Researcher: The binder covers a patch of loops and short strands on a virion structural protein from Shirahamavirus PTm1, where hydrophobic side chains and prolines lie beside a few charges.

The target sequence is: MATGNSTVARFDYPLIFNITQPAPIDSRFTISSVSNLATELPSGVRYKGLIVWVEDVKTFYYFKDGILDTNFIVFTLGSAGVTKFIYNAPDPITNGELFNHGLNTEEFTIGFILNNKPVIIDYELLPYDASNPTHHLNNIKLMPPIGYTIPMGLKIIMMY

The starting 91-residue minibinder is: SIKIRFQIMPKGEKIGIEVEVLEERKMPDGATLIRARNTFADGRVVIADVEIKDGWLHILEAVSDDPISEDDLYVIARAIGMRWTLKEAMQ

A model of the two together, with the target as the first chain:
């Protein structure tokens, strides 16, 4: 006869879990707001690294250094340095034409491809204009040879 | 292998250049030979013989009545290269 044993409740888990609705696989993956964190995600179901979609701000958060409410911070992925920008010119280009790239920088590497071949095209940076102080940061002057018309389809590649 | 070059240009320091191709020959090995008259905005004239082969432009000879600096050779090479690469891509 067994003596001194505690009663253990049996737990049965289904072997097949098939979600047929547009809902999170695990209820811990979504909460309505940070202010509802304590109610919607009790400390007993948290772990470090749990990533949660916060609906009211449309942003991911996670538990970085612990499982307290104060450990629940925005989850962001950093970028590793250089950004590539590609523009396919819809119109022909002639000497002196402005290219509005919108990158807010004068520091970049630029390259050109026409009909799947690399081509060399000169360009000029613009001077500062007090009446439009960001113009020089978002535009360059393209300088193909005078008398040349570069057909539509020029690919402009910038790394910044 | 081709190395990526940074093209950061000083503002307002570009010297204008006009290029006139005097002769152009395509060789059986795929090289293109070009003789060009290069006229700088200050009036200097440089006759350059170049070879374009395997993605490289080589200035074989440059002749002028005026001294020719390394910066002048770079400007000439780029001006001829720009015109040649555009012509090849537009064919």
């Amino acid at each position: 006869m067994a003596t001194g044993n505690s009663t253990v409740a049996r737990f049965d888990y289904p072997l097949i879990f098939n979600i047929t609705q547009p809902a999170p696989i695990d209820s811990r993956f979504t909460i309505s707001s940070v202010s509802n964190l304590a109610t919607e995600l009790p400390s007993g179901v948290r772990y470090k690294g749990l990533i949660v979609w916060v609906e009211d701000v449309k942003t991911f958060y996670y538990f970085k250094d612990g499982i307290l409410d104060t450990n629940f911070i925005v989850f962001t992925l950093g970028s590793a340095g250089v950004t590539k920008f590609i523009y396919n010119a819809p119109d022909p280009i002639t000497n002196g034409e402005l290219f509005n790239h919108g990158l807010n920088t004068e520091e970049f590497t630029i390259g050109f491809i026409l009909n799947n071949k690399p081509v060399i095209i000169d360009y000029e940076l613009l001077p500062y204009d007090a009446s439009n102080p960001t113009h020089h940061l978002n535009n360059i002057k393209l300088m193909p040879p005078i008398g040349y018309t570069i057909p539509m389809g020029l690919k402009i590649i910038m790394m910044y | 292998s081709i190395k990526i070059r940074f093209q950061i240009m000083p503002k307002g320091e570009k010297i204008g250049i006009e290029v006139e191709v005097l002769e152009e020959r395509k060789m059986p090995d795929g090289a293109t030979l070009i003789r060009a008259r290069n006229t700088f905005a200050d009036g200097r004239v440089v006759i350059a013989d170049v070879e374009i082969k395997d993605g490289w432009l080589h200035i074989l000879e440059a002749v002028s009545d005026d001294p020719i600096s390394e910066d002048d050779l770079y400007v000439i090479a780029r001006a001829i290269g720009m015109r040649w690469t555009l012509k090849e891509a537009m064919q």

Modeller: All structures and binding effects here are predictions, not experimental findings. Each round mutates the reference, meaning the best binder so far. Residues numbered above 91 always belong to the target.

Researcher: Judge Q7E/K11L/R78I. Strand residue Q7 has no steady contact, loop residue K11 pairs with target E106, and helix residue R78 lies against I120 and pairs with D122. Does binding drop?

Modeller: Yes, predicted binding drops, and no reliable pose emerges. Removing both salt bridges may contribute.

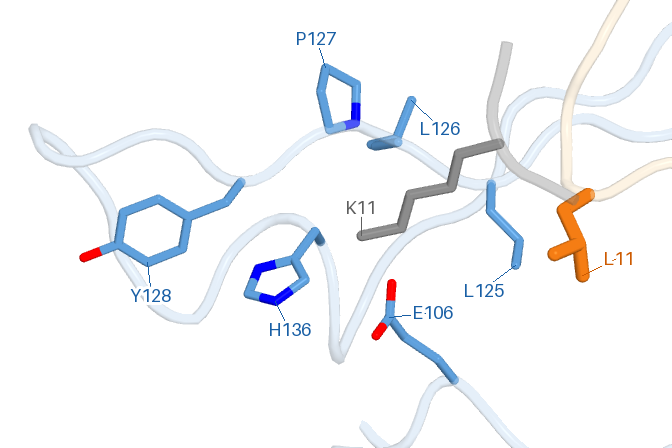
K11L is overlaid on the reference pose near target E106, with the old side chain gray, the new one orange and target residues blue. Here and below, any dashes link polar atoms that lie close in one sampled model; the text counts only contacts that most of the models share.

Researcher: What's the outcome of Q7L/R78Q/M82L? Helix residue M82 nestles among target I120, I121, D122, P144 and P145.

Modeller: A large predicted reduction, with the binder's placement uncertain. Glutamine lacks arginine's charge, and branched leucine may fit poorly where flexible methionine sits.

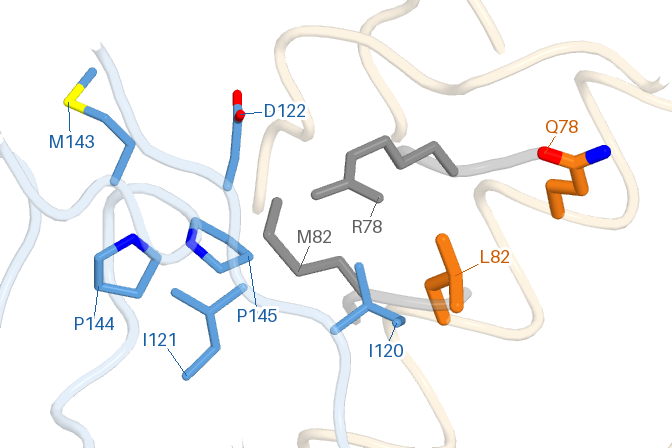
M82L and R78Q are shown with target I120, D122 and P145.

Researcher: On the helix, L86 touches V119, I121, P145, Y148 and I150, while A89 touches L114 and K117, its backbone hydrogen-bonding to N115. Should I prioritize L86Y/A89Y?

Modeller: No, expected binding falls sharply. There is no dependable pose, but two bulky rings could crowd this helix face.

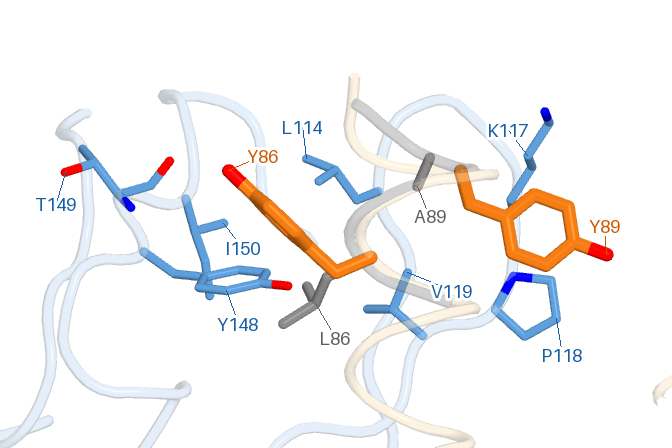
L86Y and A89Y are overlaid on the reference pose near target L114, V119 and Y148.

Researcher: Does R5F/R78F/T85V leave binding unchanged? Strand residue R5 has no steady partner. Helix residue T85 touches V119 and I120 and hydrogen-bonds to the I120 backbone.

Modeller: No, computed binding goes far down, leaving the pose unresolved. Valine lacks threonine's hydroxyl and phenylalanine cannot form a salt bridge, so lost polar contacts are a plausible cause.

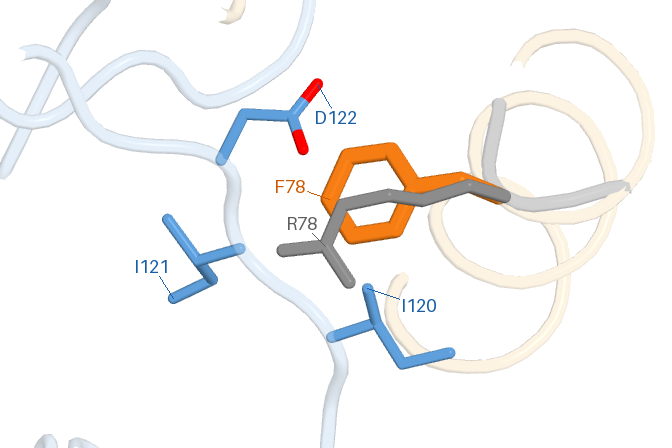
R78F is overlaid on the reference pose beside target I120, I121 and D122.

Researcher: Near the helix end, E88's backbone hydrogen-bonds to K117, and M90 rests on Y148 and P151. Would E88G/M90F make the complex more or less stable?

Modeller: Much less stable in the prediction, with no clear placement. Glycine may fray the helix, and the rigid ring may fit badly.

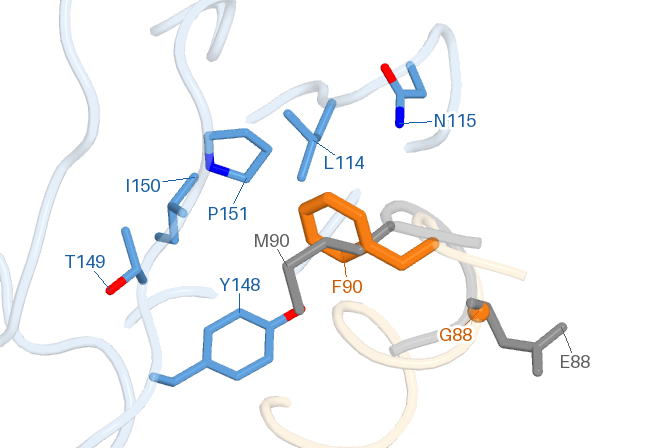
M90F and E88G appear with target N115, Y148 and P151.

Researcher: Does E18Q/M82L/R83H compromise recognition? Strand residue E18 has no steady contact, while helix residue R83 leans on P145 and Y148.

Modeller: Yes, predicted recognition suffers badly, and the pose is uncertain. M82L features in a second loss, which casts suspicion on it without isolating it.

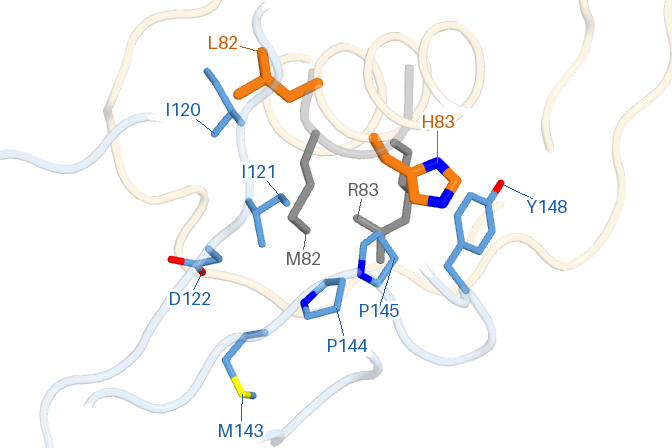
M82L and R83H are shown with target I120, P145 and Y148.

Researcher: Judge F6N/E18F/M90V, where strand residue F6 only grazes T109. Does binding drop?

Modeller: Yes, modelled binding drops. The binder shifts, N6 has no steady partner, and F18 meets I146. V90 keeps P151 but loses Y148, and K11's salt bridge disappears. Valine may be too short here.

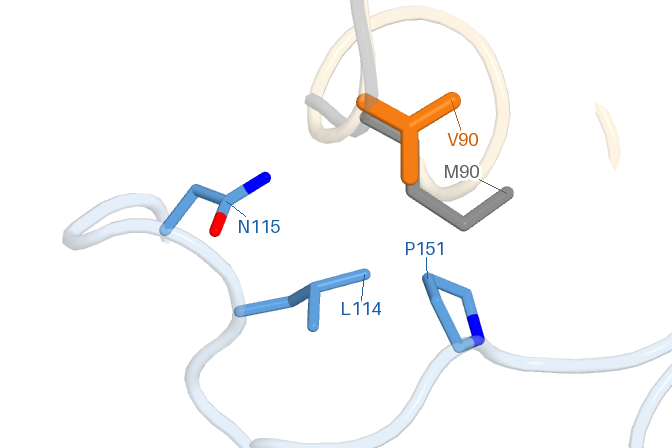
M90V is shown near target L114 and P151, with the old binder overlaid on the new pose.

Researcher: What's the outcome of M82N/E88Q, at the helix contacts with target I120 and K117?

Modeller: A predicted reduction, without a trustworthy pose. Short, polar asparagine probably suits M82's largely hydrophobic surroundings poorly.

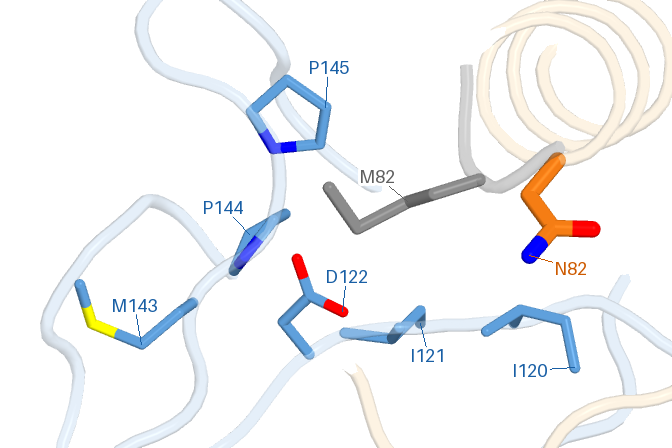
M82N appears among target I120, I121, P144 and P145.

Researcher: Should I prioritize M9L/G81D/A89E? Strand residue M9 brushes L125, helix residue G81 brushes I120, and A89 sits against L114.

Modeller: No, expected binding falls steeply. Placement is unresolved, but new negative charges beside hydrophobic target residues could be costly.

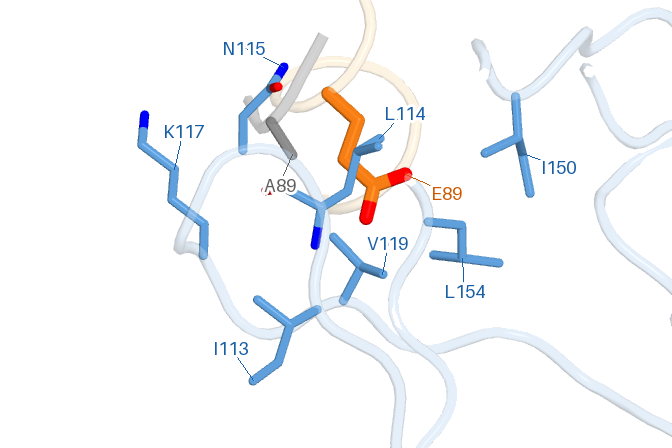
A89E is overlaid on the reference pose near target L114, K117 and V119.

Researcher: Does R83L/A89H, at the helix contacts with target Y148 and L114, leave binding unchanged?

Modeller: No, computed binding goes down, with no reliable pose. Position 89 may lack room for histidine, though R83L could also matter.

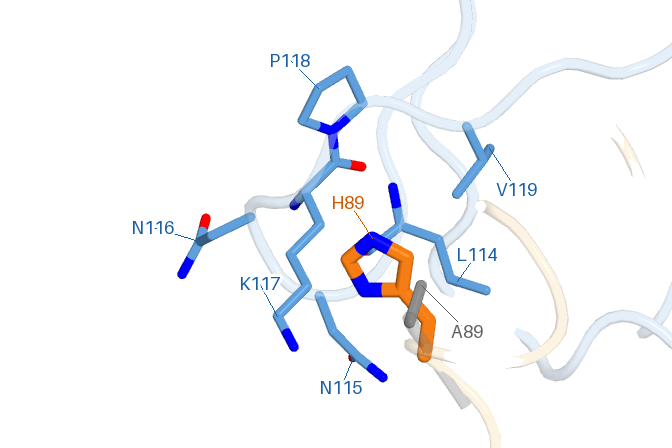
A89H is overlaid on the reference pose beside target L114, N115 and K117.

Researcher: Strand residue K14 just reaches E124. With K14H/M82Y/M90Q, would the complex be more or less stable?

Modeller: Far less stable, the prediction says, and the pose is unclear. Tyrosine may overfill M82's site, while glutamine offers P151 less hydrophobic surface.

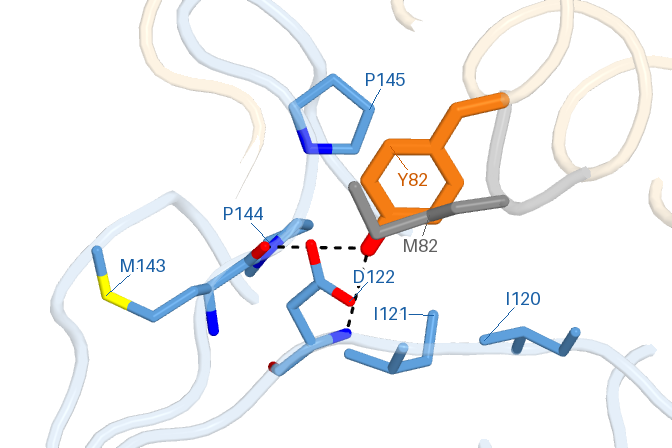
M82Y is shown among target I120, D122 and P145.

Researcher: Does G81A/T85S/M90L compromise recognition? These helix positions face target I120, V119 and P151.

Modeller: Yes, predicted recognition is compromised. In a shifted pose, A81 meets target Y13, S85 keeps threonine's contacts, and L90 touches L114 and P151. Those contacts don't explain the loss.

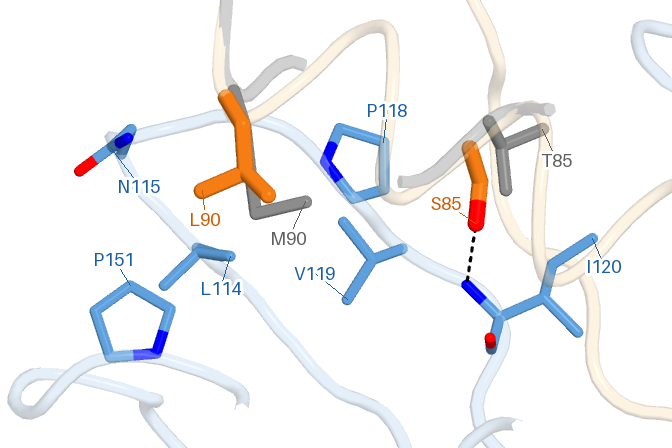
M90L and T85S appear near target L114, I120 and P151, with the old binder overlaid on the new pose.

Researcher: Judge R5H/K11D, which reverses the charge facing target E106. Does binding drop?

Modeller: No, predicted binding holds about steady, and the reference stays. The binder shifts, D11 has no steady partner, and R83 leaves P145. Meanwhile H5 meets I146, and binder I2, I4 and F6 reach Y148, P145 and D122 respectively, perhaps offsetting those losses.

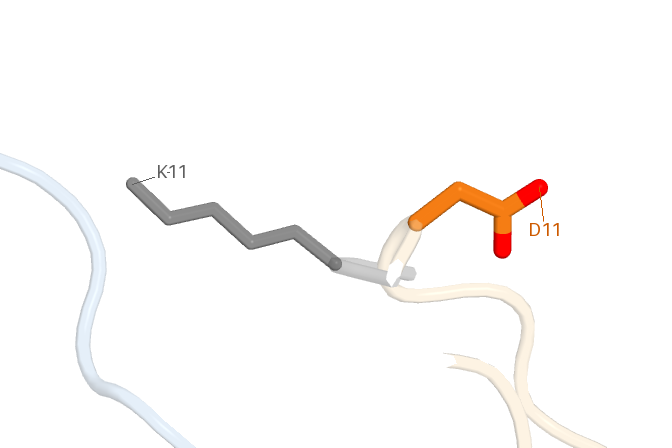
K11D is shown with the old binder overlaid on the new pose and no target residue close enough to draw.

Researcher: What's the outcome of V63E/R83Y? Strand residue V63 has no steady contact, and R83 rests on P145 and Y148.

Modeller: A large predicted improvement, making this the reference. E63 has no steady partner and Y83 only skims Y148, but the binder shifts. Its I4 settles on P145 and Y148, R5 forms a backbone-to-backbone hydrogen bond with I146, and K11 loses E106. The gain plausibly comes from engaging the first strand, though neither mutation can be credited alone.

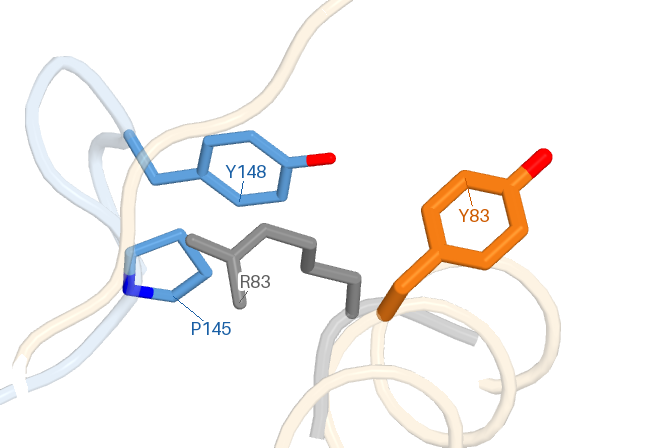
R83Y is shown beside target P145 and Y148.

Researcher: Should I prioritize F6E/I59H/A89S? F6 now lies on P145, strand residue I59 has no steady contact, and A89 retains L114, N115 and K117.

Modeller: No, expected binding falls heavily, with no dependable pose. Replacing a ring on proline with a charge may hurt, as may putting polar serine beside L114.

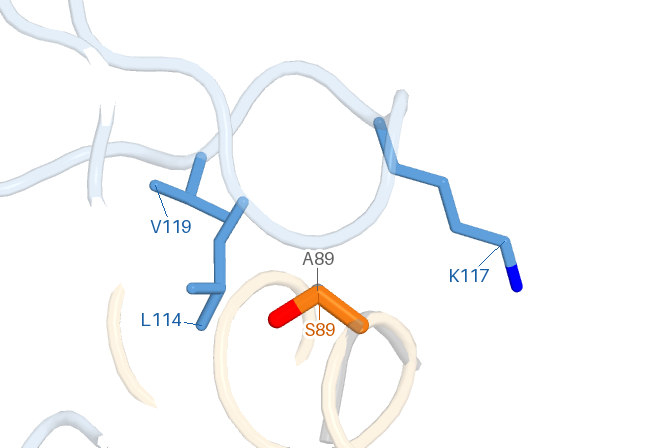
A89S appears with target L114, K117 and V119.

Researcher: Does Q7N/P10V/M90L leave binding unchanged? Q7 now hydrogen-bonds to N95 and touches M143 and I146, strand residue P10 has no steady partner, and M90 touches P151.

Modeller: No, computed binding goes up, and this becomes the reference. N7 keeps only M143, V10 makes no steady contact, L86 loses I121, and L90 adds L114. That extra hydrophobic contact may help, but M90L also appears in an earlier loss, so the cause is uncertain.

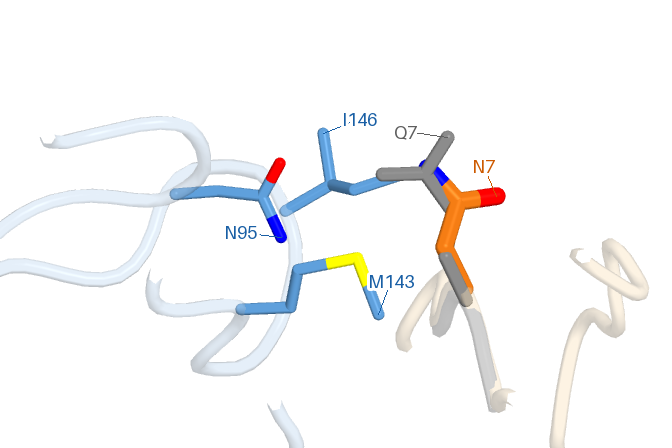
Q7N is shown with target N95, M143 and I146.

Researcher: Along the first strand, N7 touches M143 and I8 grazes D122. M9 touches D122, E124 and M143, with a backbone hydrogen bond to D122. Would N7K/I8Y/M9K make the complex more or less stable?

Modeller: Much less stable, as modelled. Y8 meets D122, but K7 scarcely reaches M143, K9 has no steady contact, and R78 no longer packs against D122. The lysines probably loosen the strand's hold around M143.

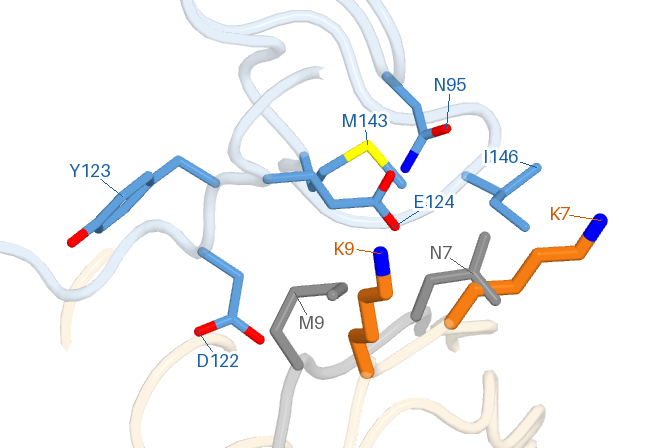
M9K and N7K appear with target D122, E124 and M143.

Researcher: Does M9Y/L86Y compromise recognition? M9 has those same contacts, and L86 sits against V119, P145 and I150.

Modeller: Yes, predicted recognition is severely compromised, with no clear pose. Both variants carrying L86Y fare very poorly, suggesting limited room there, though neither isolates it.

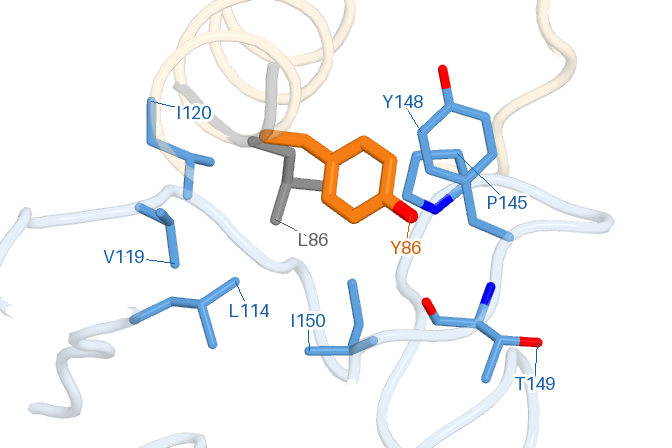
L86Y is overlaid on the reference pose near target V119, P145 and I150.

Researcher: Which design is best overall?

Modeller: The one carrying Q7N/P10V/V63E/R83Y/M90L, predicted to bind far better than the start.

Its sequence is: SIKIRFNIMVKGEKIGIEVEVLEERKMPDGATLIRARNTFADGRVVIADVEIKDGWLHILEAESDDPISEDDLYVIARAIGMYWTLKEALQ

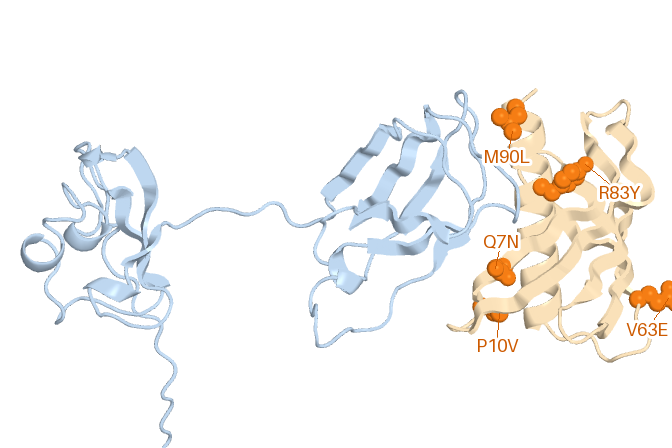
The final complex has the target in pale blue and the binder in pale orange, with changed side chains as orange spheres.

Researcher: What does this target want from a binder?

Modeller: The predictions favor a helix and a strand gripping together. On the helix, that means positive R78 against D122, flexible hydrophobic M82 between I120 and P145, and a hydroxyl at 85 for the I120 backbone. Aliphatic L86, small A89 and L90 cover the patch spanning V119, L114 and P151, while the backbone at 88 and 89 bonds to K117 and N115.

On the strand, they favor hydrophobic I4 and F6 over P145, N7 and M9 against M143, and backbone hydrogen bonds from R5 to I146 and M9 to D122. Nearby, K14 pairs with E124, whereas K11's salt bridge appears dispensable.

They disfavor uncharged replacements for R78, swapping out M82, tyrosine at 86, larger or polar residues at 89, and charges at 6, 7 or 9. Because every round combines mutations, these preferences remain inferences.